# Minibinder variants against a bacterial RecX family transcriptional regulator

Target, a RecX family transcriptional regulator: MAPAWSPLSWSLFFRTLSFGYMIDPHLHERLLRKIQIRERFESELRKEFGDEPGLDESLSRLKSQGFLDDRRAAEAFVRAKGPASRTYLETLLVEKGVDASEILADHDDMASARAIVEKRKNDPPARVARYLASRGFEADVIESVIAFPNTE

Starting binder: DDDIDEAYDKLEDVLEEEYEKALKENEKDGGNPLVLSNEQLQRIQERVKENMEAFFAENEDLSESVKDDVRDHKADLFAQLKRRNERLREFRAQ

Folding the sequences together gives this model.
């Protein structure tokens, strides 16, 4: 059983989370709440919290505590996007301030495009082609997977 | 098409809304302002599932493959939510 929580216990817990000089505990809690709702990129938090005094100190602390982690956020982001071209995913990750090369090192555009075609094999080919284009696949990949769909 | 993106956005919005409500309960009850109980997580899971099924019922043209993708996204969102919640719960252990 998890231990019972009390207001005093939460005060001590929160002070432990923000312990150290130059940490604003209110800012730290606001940042941590954002992170607990979903993984965040450091760039997102800097954009949202911009000029707040103590932001650098809080972000550094959250990274050292393991609560903020751009690599983990990028991996979650790629999973949430689903099948897409490498170029599409790279563009989105660069906008987040993340180098995509390691995360996408094994990315296979043909495999990703074939996964889309298999899932949408009951759709008209023109609709599937438009969807593939919206996911950043190049025309030669689209033509290949539409003309030669995966075997069952 | 736009249908799968719309479904993903809806799931994420409902999950964030339910998460915020649960944290507010903790603040009101004097609990941890950042960590949810297993009961609260189960309740969020059920409410998000109910909303997803209502969205499917309102969008009868959705193929089964699209619905499966949305279910997989829901499962991934909850796995990540649980992992973040546990990370904070165990912070003192490090």
């Amino acid at each position: 059983m998890a231990p019972a929580w009390s207001p005093l216990s939460w005060s001590l817990f929160f002070r432990t989370l923000s312990f150290g000089y130059m940490i604003d505990p209110h800012l730290h809690e606001r940042l941590l709440r954002k992170i607990q709702i979903r993984e965040r990129f450091e760039s997102e938090l800097r954009k949202e919290f911009g000029d707040e005094p103590g932001l650098d100190e809080s972000l550094s602390r959250l990274k050292s505590q393991g609560f903020l982690d751009d690599r983990r956020a990028a991996e979650a982001f790629v999973r949430a996007k689903g099948p897409a071209s490498r170029t599409y995913l790279e563009t989105l990750l660069v906008e987040k301030g993340v180098d995509a090369s390691e995360i996408l090192a094994d990315h296979d555009d043909m495999a990703s495009a074939r996964a889309i075609v298999e899932k949408r094999k009951n759709d008209p080919p023109a609709r599937v082609a438009r969807y593939l284009a919206s996911r950043g696949f190049e025309a030669d990949v689209i033509e290949s997977v539409i003309a030669f769909p995966n075997t069952e | 098409d736009d249908d799968i993106d719309e479904a993903y956005d809806k799931l994420e919005d409902v999950l964030e809304e339910e998460y915020e409500k649960a944290l507010k309960e903790n603040e009101k009850d004097g609990g941890n302002p950042l960590v949810l109980s297993n009961e609260q997580l189960q309740r969020i899971q059920e409410r998000v599932k109910e909303n997803m099924e209502a969205f499917f019922a309102e969008n009868e043209d959705l193929s089964e493959s699209v619905k499966d993708d949305v279910r997989d996204h829901k499962a991934d969102l909850f796995a990540q939510l649980k992992r973040r919640n546990e990370r904070l719960r165990e912070f003192r252990a490090q």

All structures and binding outcomes here were computed, and none was tested by experiment.

## 1. Glu20Asp + Ser65Asp + Asp68Gly

In the binder's helix 1, Glu20 paired with target Arg33 and lay against Ile37. In helix 3, Ser65 hydrogen-bonded to the backbone of target Lys119, which Asp68 grazed. The mutations seemed to hurt predicted binding, so the starting binder remained the working design. Asp20 kept the salt bridge but not the Ile37 contact, and Asp65 lost the hydrogen bond, a possible cost.

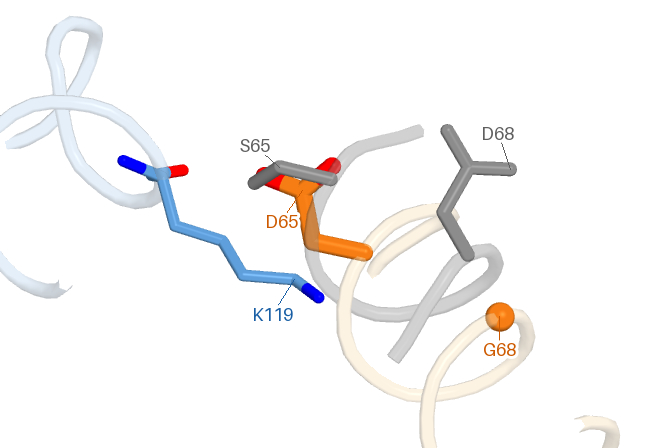
Ser65Asp and Asp68Gly near target Lys119, with old side chains gray, new ones orange and target residues blue. Only one of the repeated predictions is pictured each time, with dashes for its possible hydrogen bonds; only those that persist from model to model count as bonds in the text.

## 2. Glu16Arg + Gln80Phe

Glu16 (helix 1) touched target Ile37 and paired with Arg38; Gln80 (helix 3) skimmed target Glu39, Ala76 and Arg79. The variant was predicted to perform worse than the working design. Arg16 lost the salt bridge, Phe80 pressed against target residues Ile35 through Glu39, and the binder shifted, perhaps to accommodate the ring.

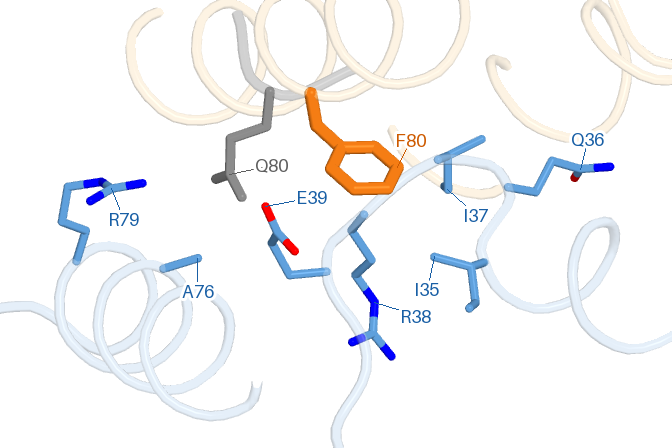
Gln80Phe with target Ile35 through Glu39, Ala76 and Arg79.

## 3. Leu15Met + Glu16Lys + Asn32His

Leu15 (helix 1) brushed target Ile37, Glu16 paired with Arg38, and the binder's loop residue Asn32 rested on target Trp10. Modelled binding held steady, and the working design stayed. Met15 remained peripheral, Lys16 kept only Ile37, and His32 had no lasting contact, suggesting that both lost interactions were dispensable.

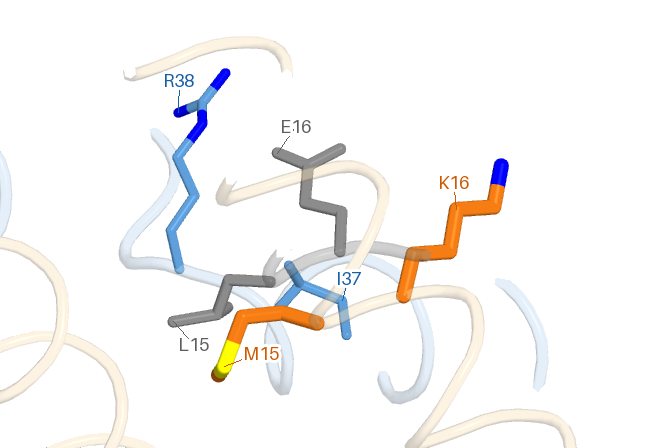
Glu16Lys and Leu15Met beside target Ile37 and Arg38.

## 4. Leu88Ile + Phe91Arg

These helix 3 residues covered a largely hydrophobic target patch: Leu88 touched Phe13, Leu17, Gln36 and Phe67, and Phe91 touched Leu17, Gln65 and Phe67. The pair produced far looser predicted binding. No reliable complex emerged; a new charge and a differently branched side chain probably suited the patch poorly.

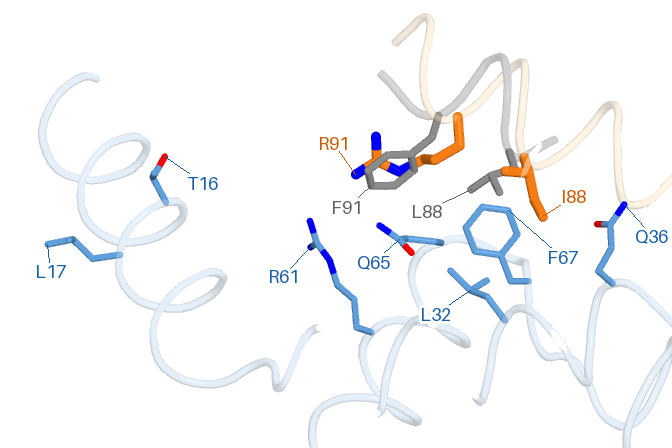
Phe91Arg and Leu88Ile near target Leu17, Gln36, Gln65 and Phe67.

## 5. Asp69Trp + Arg84Asn + Arg87Glu

In helix 3, Asp69 paired with target Lys119, Arg84 hydrogen-bonded to the target backbone at Ile35, Gln36 and Ile37, and Arg87 paired with target Glu39 beside Phe67 and Arg72. The mutations appeared to hurt computed binding badly. Both salt bridges vanished, although Trp69 lay against target Pro83, Lys119 and Tyr131. Asn84 bonded only to Ile35, probably being too short to replace arginine.

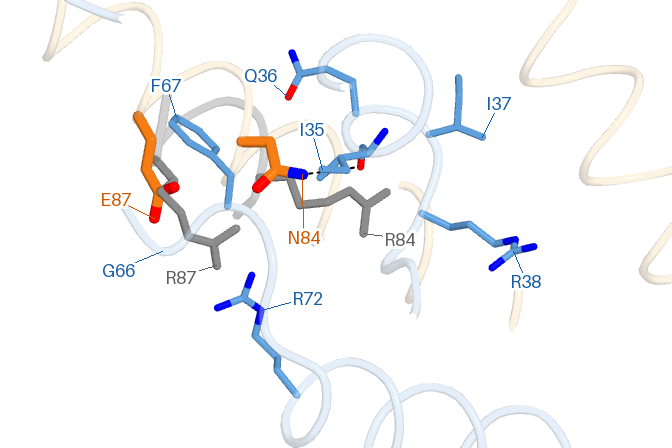
Arg84Asn and Arg87Glu near target Ile35 through Arg38, Phe67 and Arg72.

## 6. Val35Ile + Ser65Lys + Asp72Glu

Loop residue Val35 grazed target Trp10; in helix 3, Ser65 bonded to target Lys119 and Asp72 brushed it. In the model, this variant performed far worse than the working design. None of the new residues held a contact, and Lys65 may have been repelled by target Lys119 and Arg120.

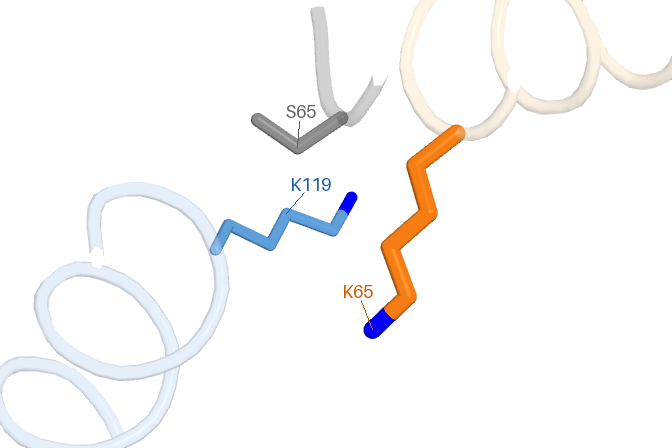
Ser65Lys beside target Lys119.

## 7. Asp72Asn + Arg87Asn + Leu88Ala

Along helix 3, Asp72 skimmed target Lys119, Arg87 paired with target Glu39, and Leu88 sat on the hydrophobic patch. Predicted binding dropped sharply. The model found no dependable placement, plausibly because alanine left the patch underfilled, though two charges also disappeared.

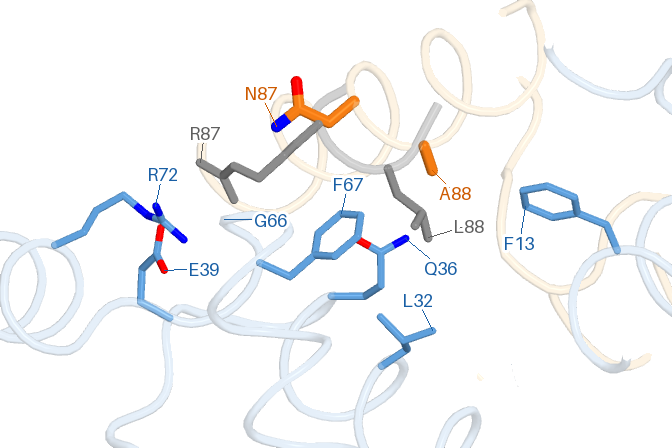
Leu88Ala and Arg87Asn near target Phe13, Gln36, Glu39 and Phe67.

## 8. Leu15Phe + Phe91Met

Leu15 lightly touched target Ile37, while Phe91 lay on target Leu17, Gln65 and Phe67. The pair produced looser computed binding than the working design. Phe15 had no steady partner, and Met91 lost Leu17, suggesting that a flexible chain covered the patch less well than a ring.

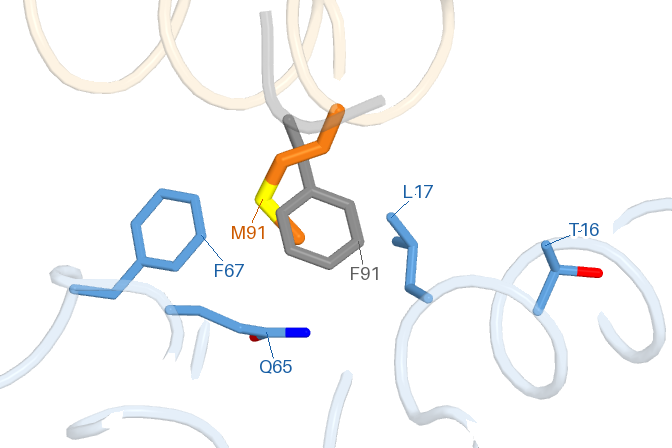
Phe91Met with target Thr16, Leu17, Gln65 and Phe67.

## 9. Glu20Met + Gln80Met + Arg84Met

Glu20 paired with target Arg33, Gln80 had only glancing contacts, and Arg84 bonded to the target backbone. The methionines seemed very harmful to predicted binding. No credible pose remained, perhaps because methionine could supply neither the salt bridge nor Arg84's side-chain hydrogen bonds.

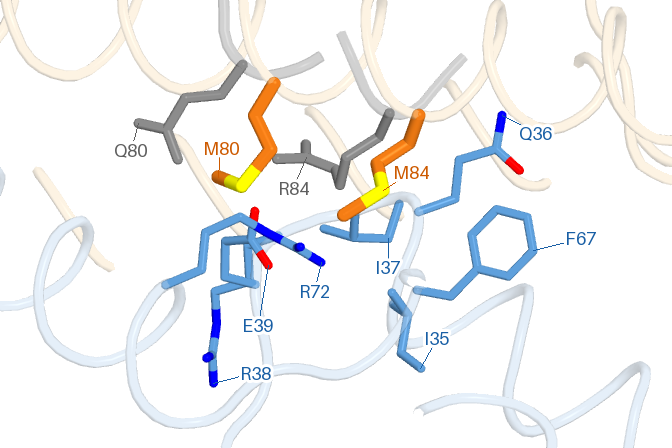
Arg84Met and Gln80Met near target Ile35 through Glu39.

## 10. Asp5Asn + Asp69Ser

Asp5 (helix 1) had no stable target contact, whereas Asp69 formed a salt bridge with target Lys119. The variant was computed to perform worse than the working design. Asn5 stayed unengaged and Ser69 hardly reached Lys119, making the lost charge pair a likely cause.

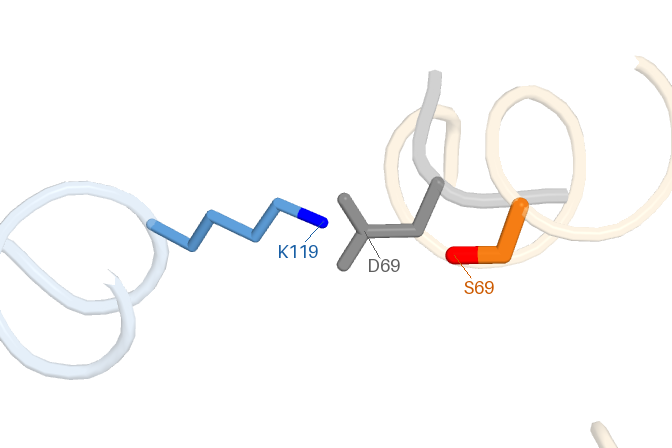
Asp69Ser beside target Lys119.

## 11. Leu23Glu + Glu27Tyr + Leu34Ala

In helix 1, Leu23 lay against target Arg33 and Glu27 paired with it; loop residue Leu34 touched target Leu32 and Arg33. Binding fell steeply, per the model. Glu23 paired with Arg33 but approached the like-charged target Glu29, Tyr27 held no contact, and Ala34 only grazed target Gln36. The new salt bridge apparently could not replace the leucines' packing.

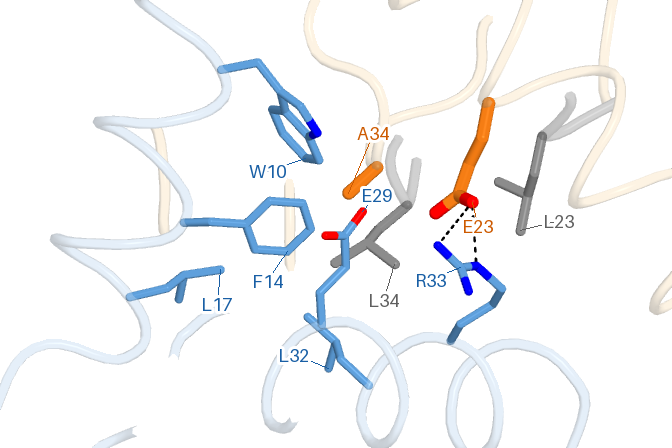
Leu34Ala and Leu23Glu near target Glu29, Leu32 and Arg33.

## 12. Asp1Gln + Gly31Leu + Asn32Val

The binder's terminal Asp1 brushed target Tyr131, while in the loop Gly31's backbone bonded to target Trp10 and Asn32 rested on it. The mutations produced roughly equivalent predicted binding and were not kept. All three positions lost contact, so those interactions probably contributed little.

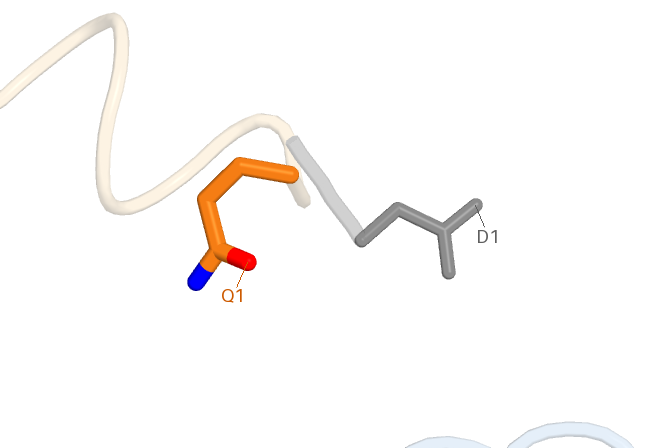
Asp1Gln, with the old binder laid onto the new pose and no target residue close enough to draw.

## 13. Glu20Tyr + Glu27Leu + Phe91Met

Glu20 and Glu27 both paired with target Arg33, and Phe91 lay on the hydrophobic patch. The combination appeared to damage modelled binding severely. The binder shifted: Tyr20 merely rested on Arg33, Leu27 had no partner, and Met91 again missed target Leu17. Losing both acids around Arg33 may have compounded the poorer packing.

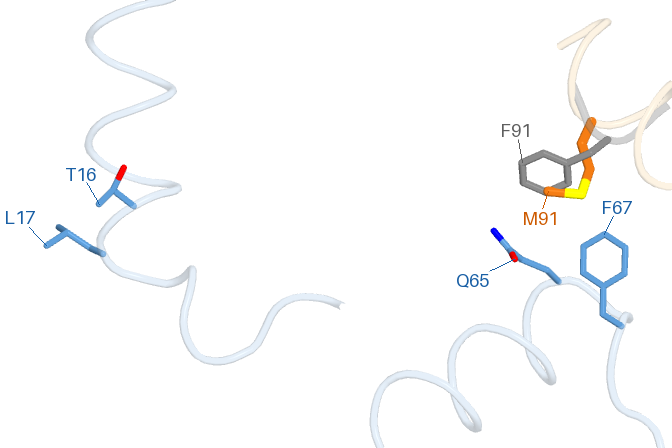
Phe91Met near target Thr16, Leu17, Gln65 and Phe67.

## 14. Tyr19Gln + Leu88Arg

Tyr19 (helix 1) lay against target Gln36 and Ile37, and Leu88 occupied the hydrophobic patch. The variant's predicted performance was worse than the working design's. Gln19 bonded to the backbone of Ile37; Arg88 bonded to target Gln36 and the Leu32 backbone but left Phe13 and Leu17. The added hydrogen bonds seemingly did not repay the lost nonpolar packing.

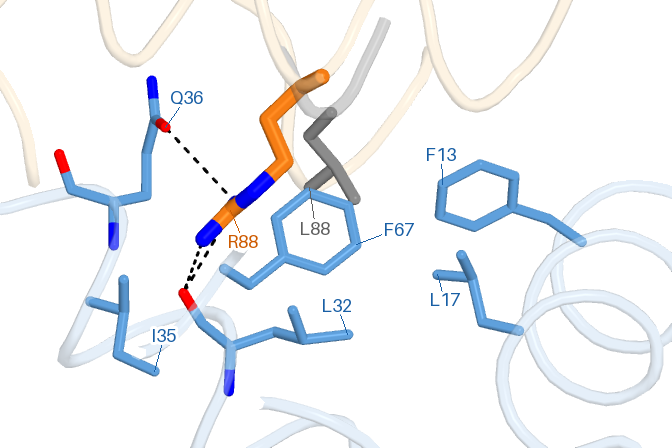
Leu88Arg among target Phe13, Leu17, Leu32, Gln36 and Phe67.

## 15. Asp2Ile + Asn32Val

Asp2, near the binder's N-terminus, had no steady contact, and Asn32 rested on target Trp10. Computed binding rose, and this became the working design. Neither new residue held a contact, but elsewhere binder Asp5 paired with target Arg135, and Ser65 met target Arg120 and bonded to Asp123. Some packing on target Trp10, Phe13 and Leu17 was lost. Any benefit was probably indirect, and Asn32Val had brought no gain in variant 12.

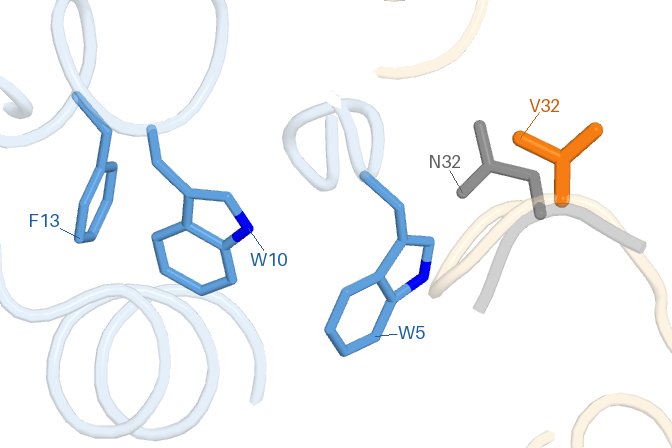
Asn32Val near target Trp5, Trp10 and Phe13.

## 16. Glu27Arg + Gln80Gly + Arg92Leu

In the new working design, Glu27 paired with target Arg33, Gln80 skimmed target Arg79, and Arg92 (helix 3) paired with target Glu29. The mutations produced tighter predicted binding and were carried forward. Arg27 sat near the like-charged Arg33, Gly80 had no contact, Leu92 grazed target Thr16, and binder Pro33 gained target Trp5. With salt bridges lost, the contacts did not readily explain the gain.

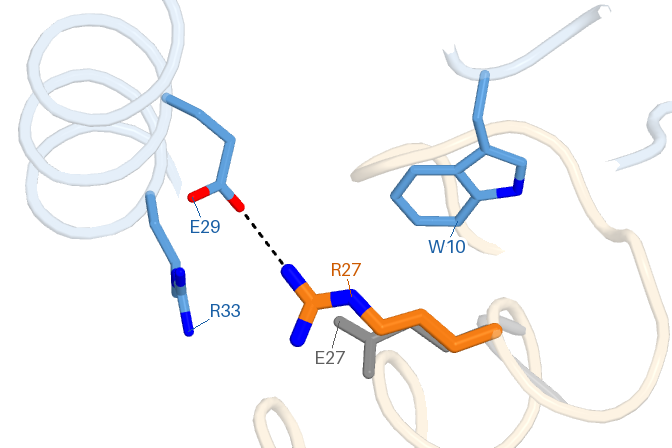
Glu27Arg near target Trp10, Glu29 and Arg33, with the old binder laid onto the new pose.

## 17. Glu12Gln + Asn26His + Arg84Lys

In helix 1, Glu12 brushed target Arg38 and Asn26 had no partner; Arg84 bonded to the target backbone from Ile35 to Ile37. The mutations seemed not to matter for predicted binding, and the working design stayed. Gln12 remained marginal and His26 unengaged. Lys84 lost the side-chain bonds to that backbone but still touched Gln36 and Arg38 and kept its own backbone bond to Gln36, suggesting that a long, positive side chain sufficed.

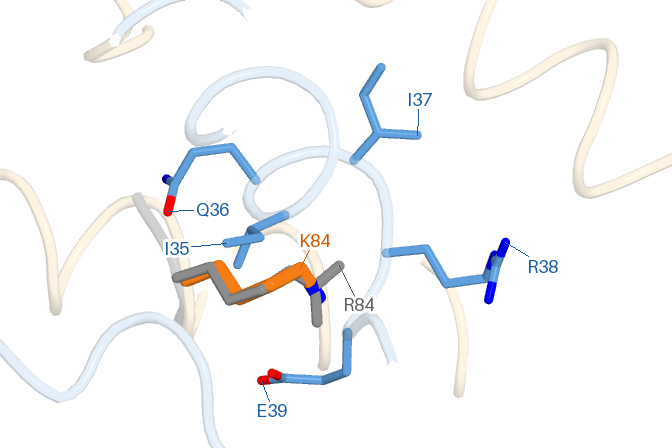
Arg84Lys beside target Ile35 through Glu39.

## The final design and what the target wants

The best design was variant 16, carrying Asp2Ile + Glu27Arg + Asn32Val + Gln80Gly + Arg92Leu. It was predicted to bind far better than the starting binder, with a confidently modelled interface.

Final binder: DIDIDEAYDKLEDVLEEEYEKALKENRKDGGVPLVLSNEQLQRIQERVKENMEAFFAENEDLSESVKDDVRDHKADLFAGLKRRNERLREFLAQ

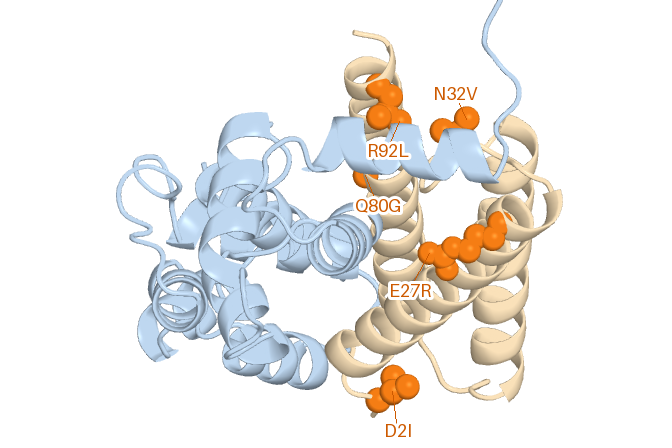
The final complex, with the target pale blue, the binder pale orange and side chains that differ from the start as orange spheres.

Every variant combined mutations, so each positional preference was an inference. The predictions favored large nonpolar side chains at binder Leu88 and Phe91, over target Leu17, Leu32 and Phe67, and a long, positive residue at binder position 84 against target Gln36 and Arg38. Around target Arg33 and Ile37, they favored keeping binder Tyr19, Leu23 and Leu34 for packing and Glu20 for charge pairing.

The target's basic surface suited small polar and acidic partners: binder Ser65 by target Arg120 and Asp123, Asp69 and Asp72 by Lys119, and Asp76 by Arg79. Binder Asp1 and Asp5 also paired with basic target residues in the final model, while binder positions 27 and 32 could change without a predicted penalty in some combinations.

The predictions argued against shrinking, rebranching or charging the binder's hydrophobic anchors, placing a short or neutral residue at 84, charging position 65, or removing the acids at 20 and 69.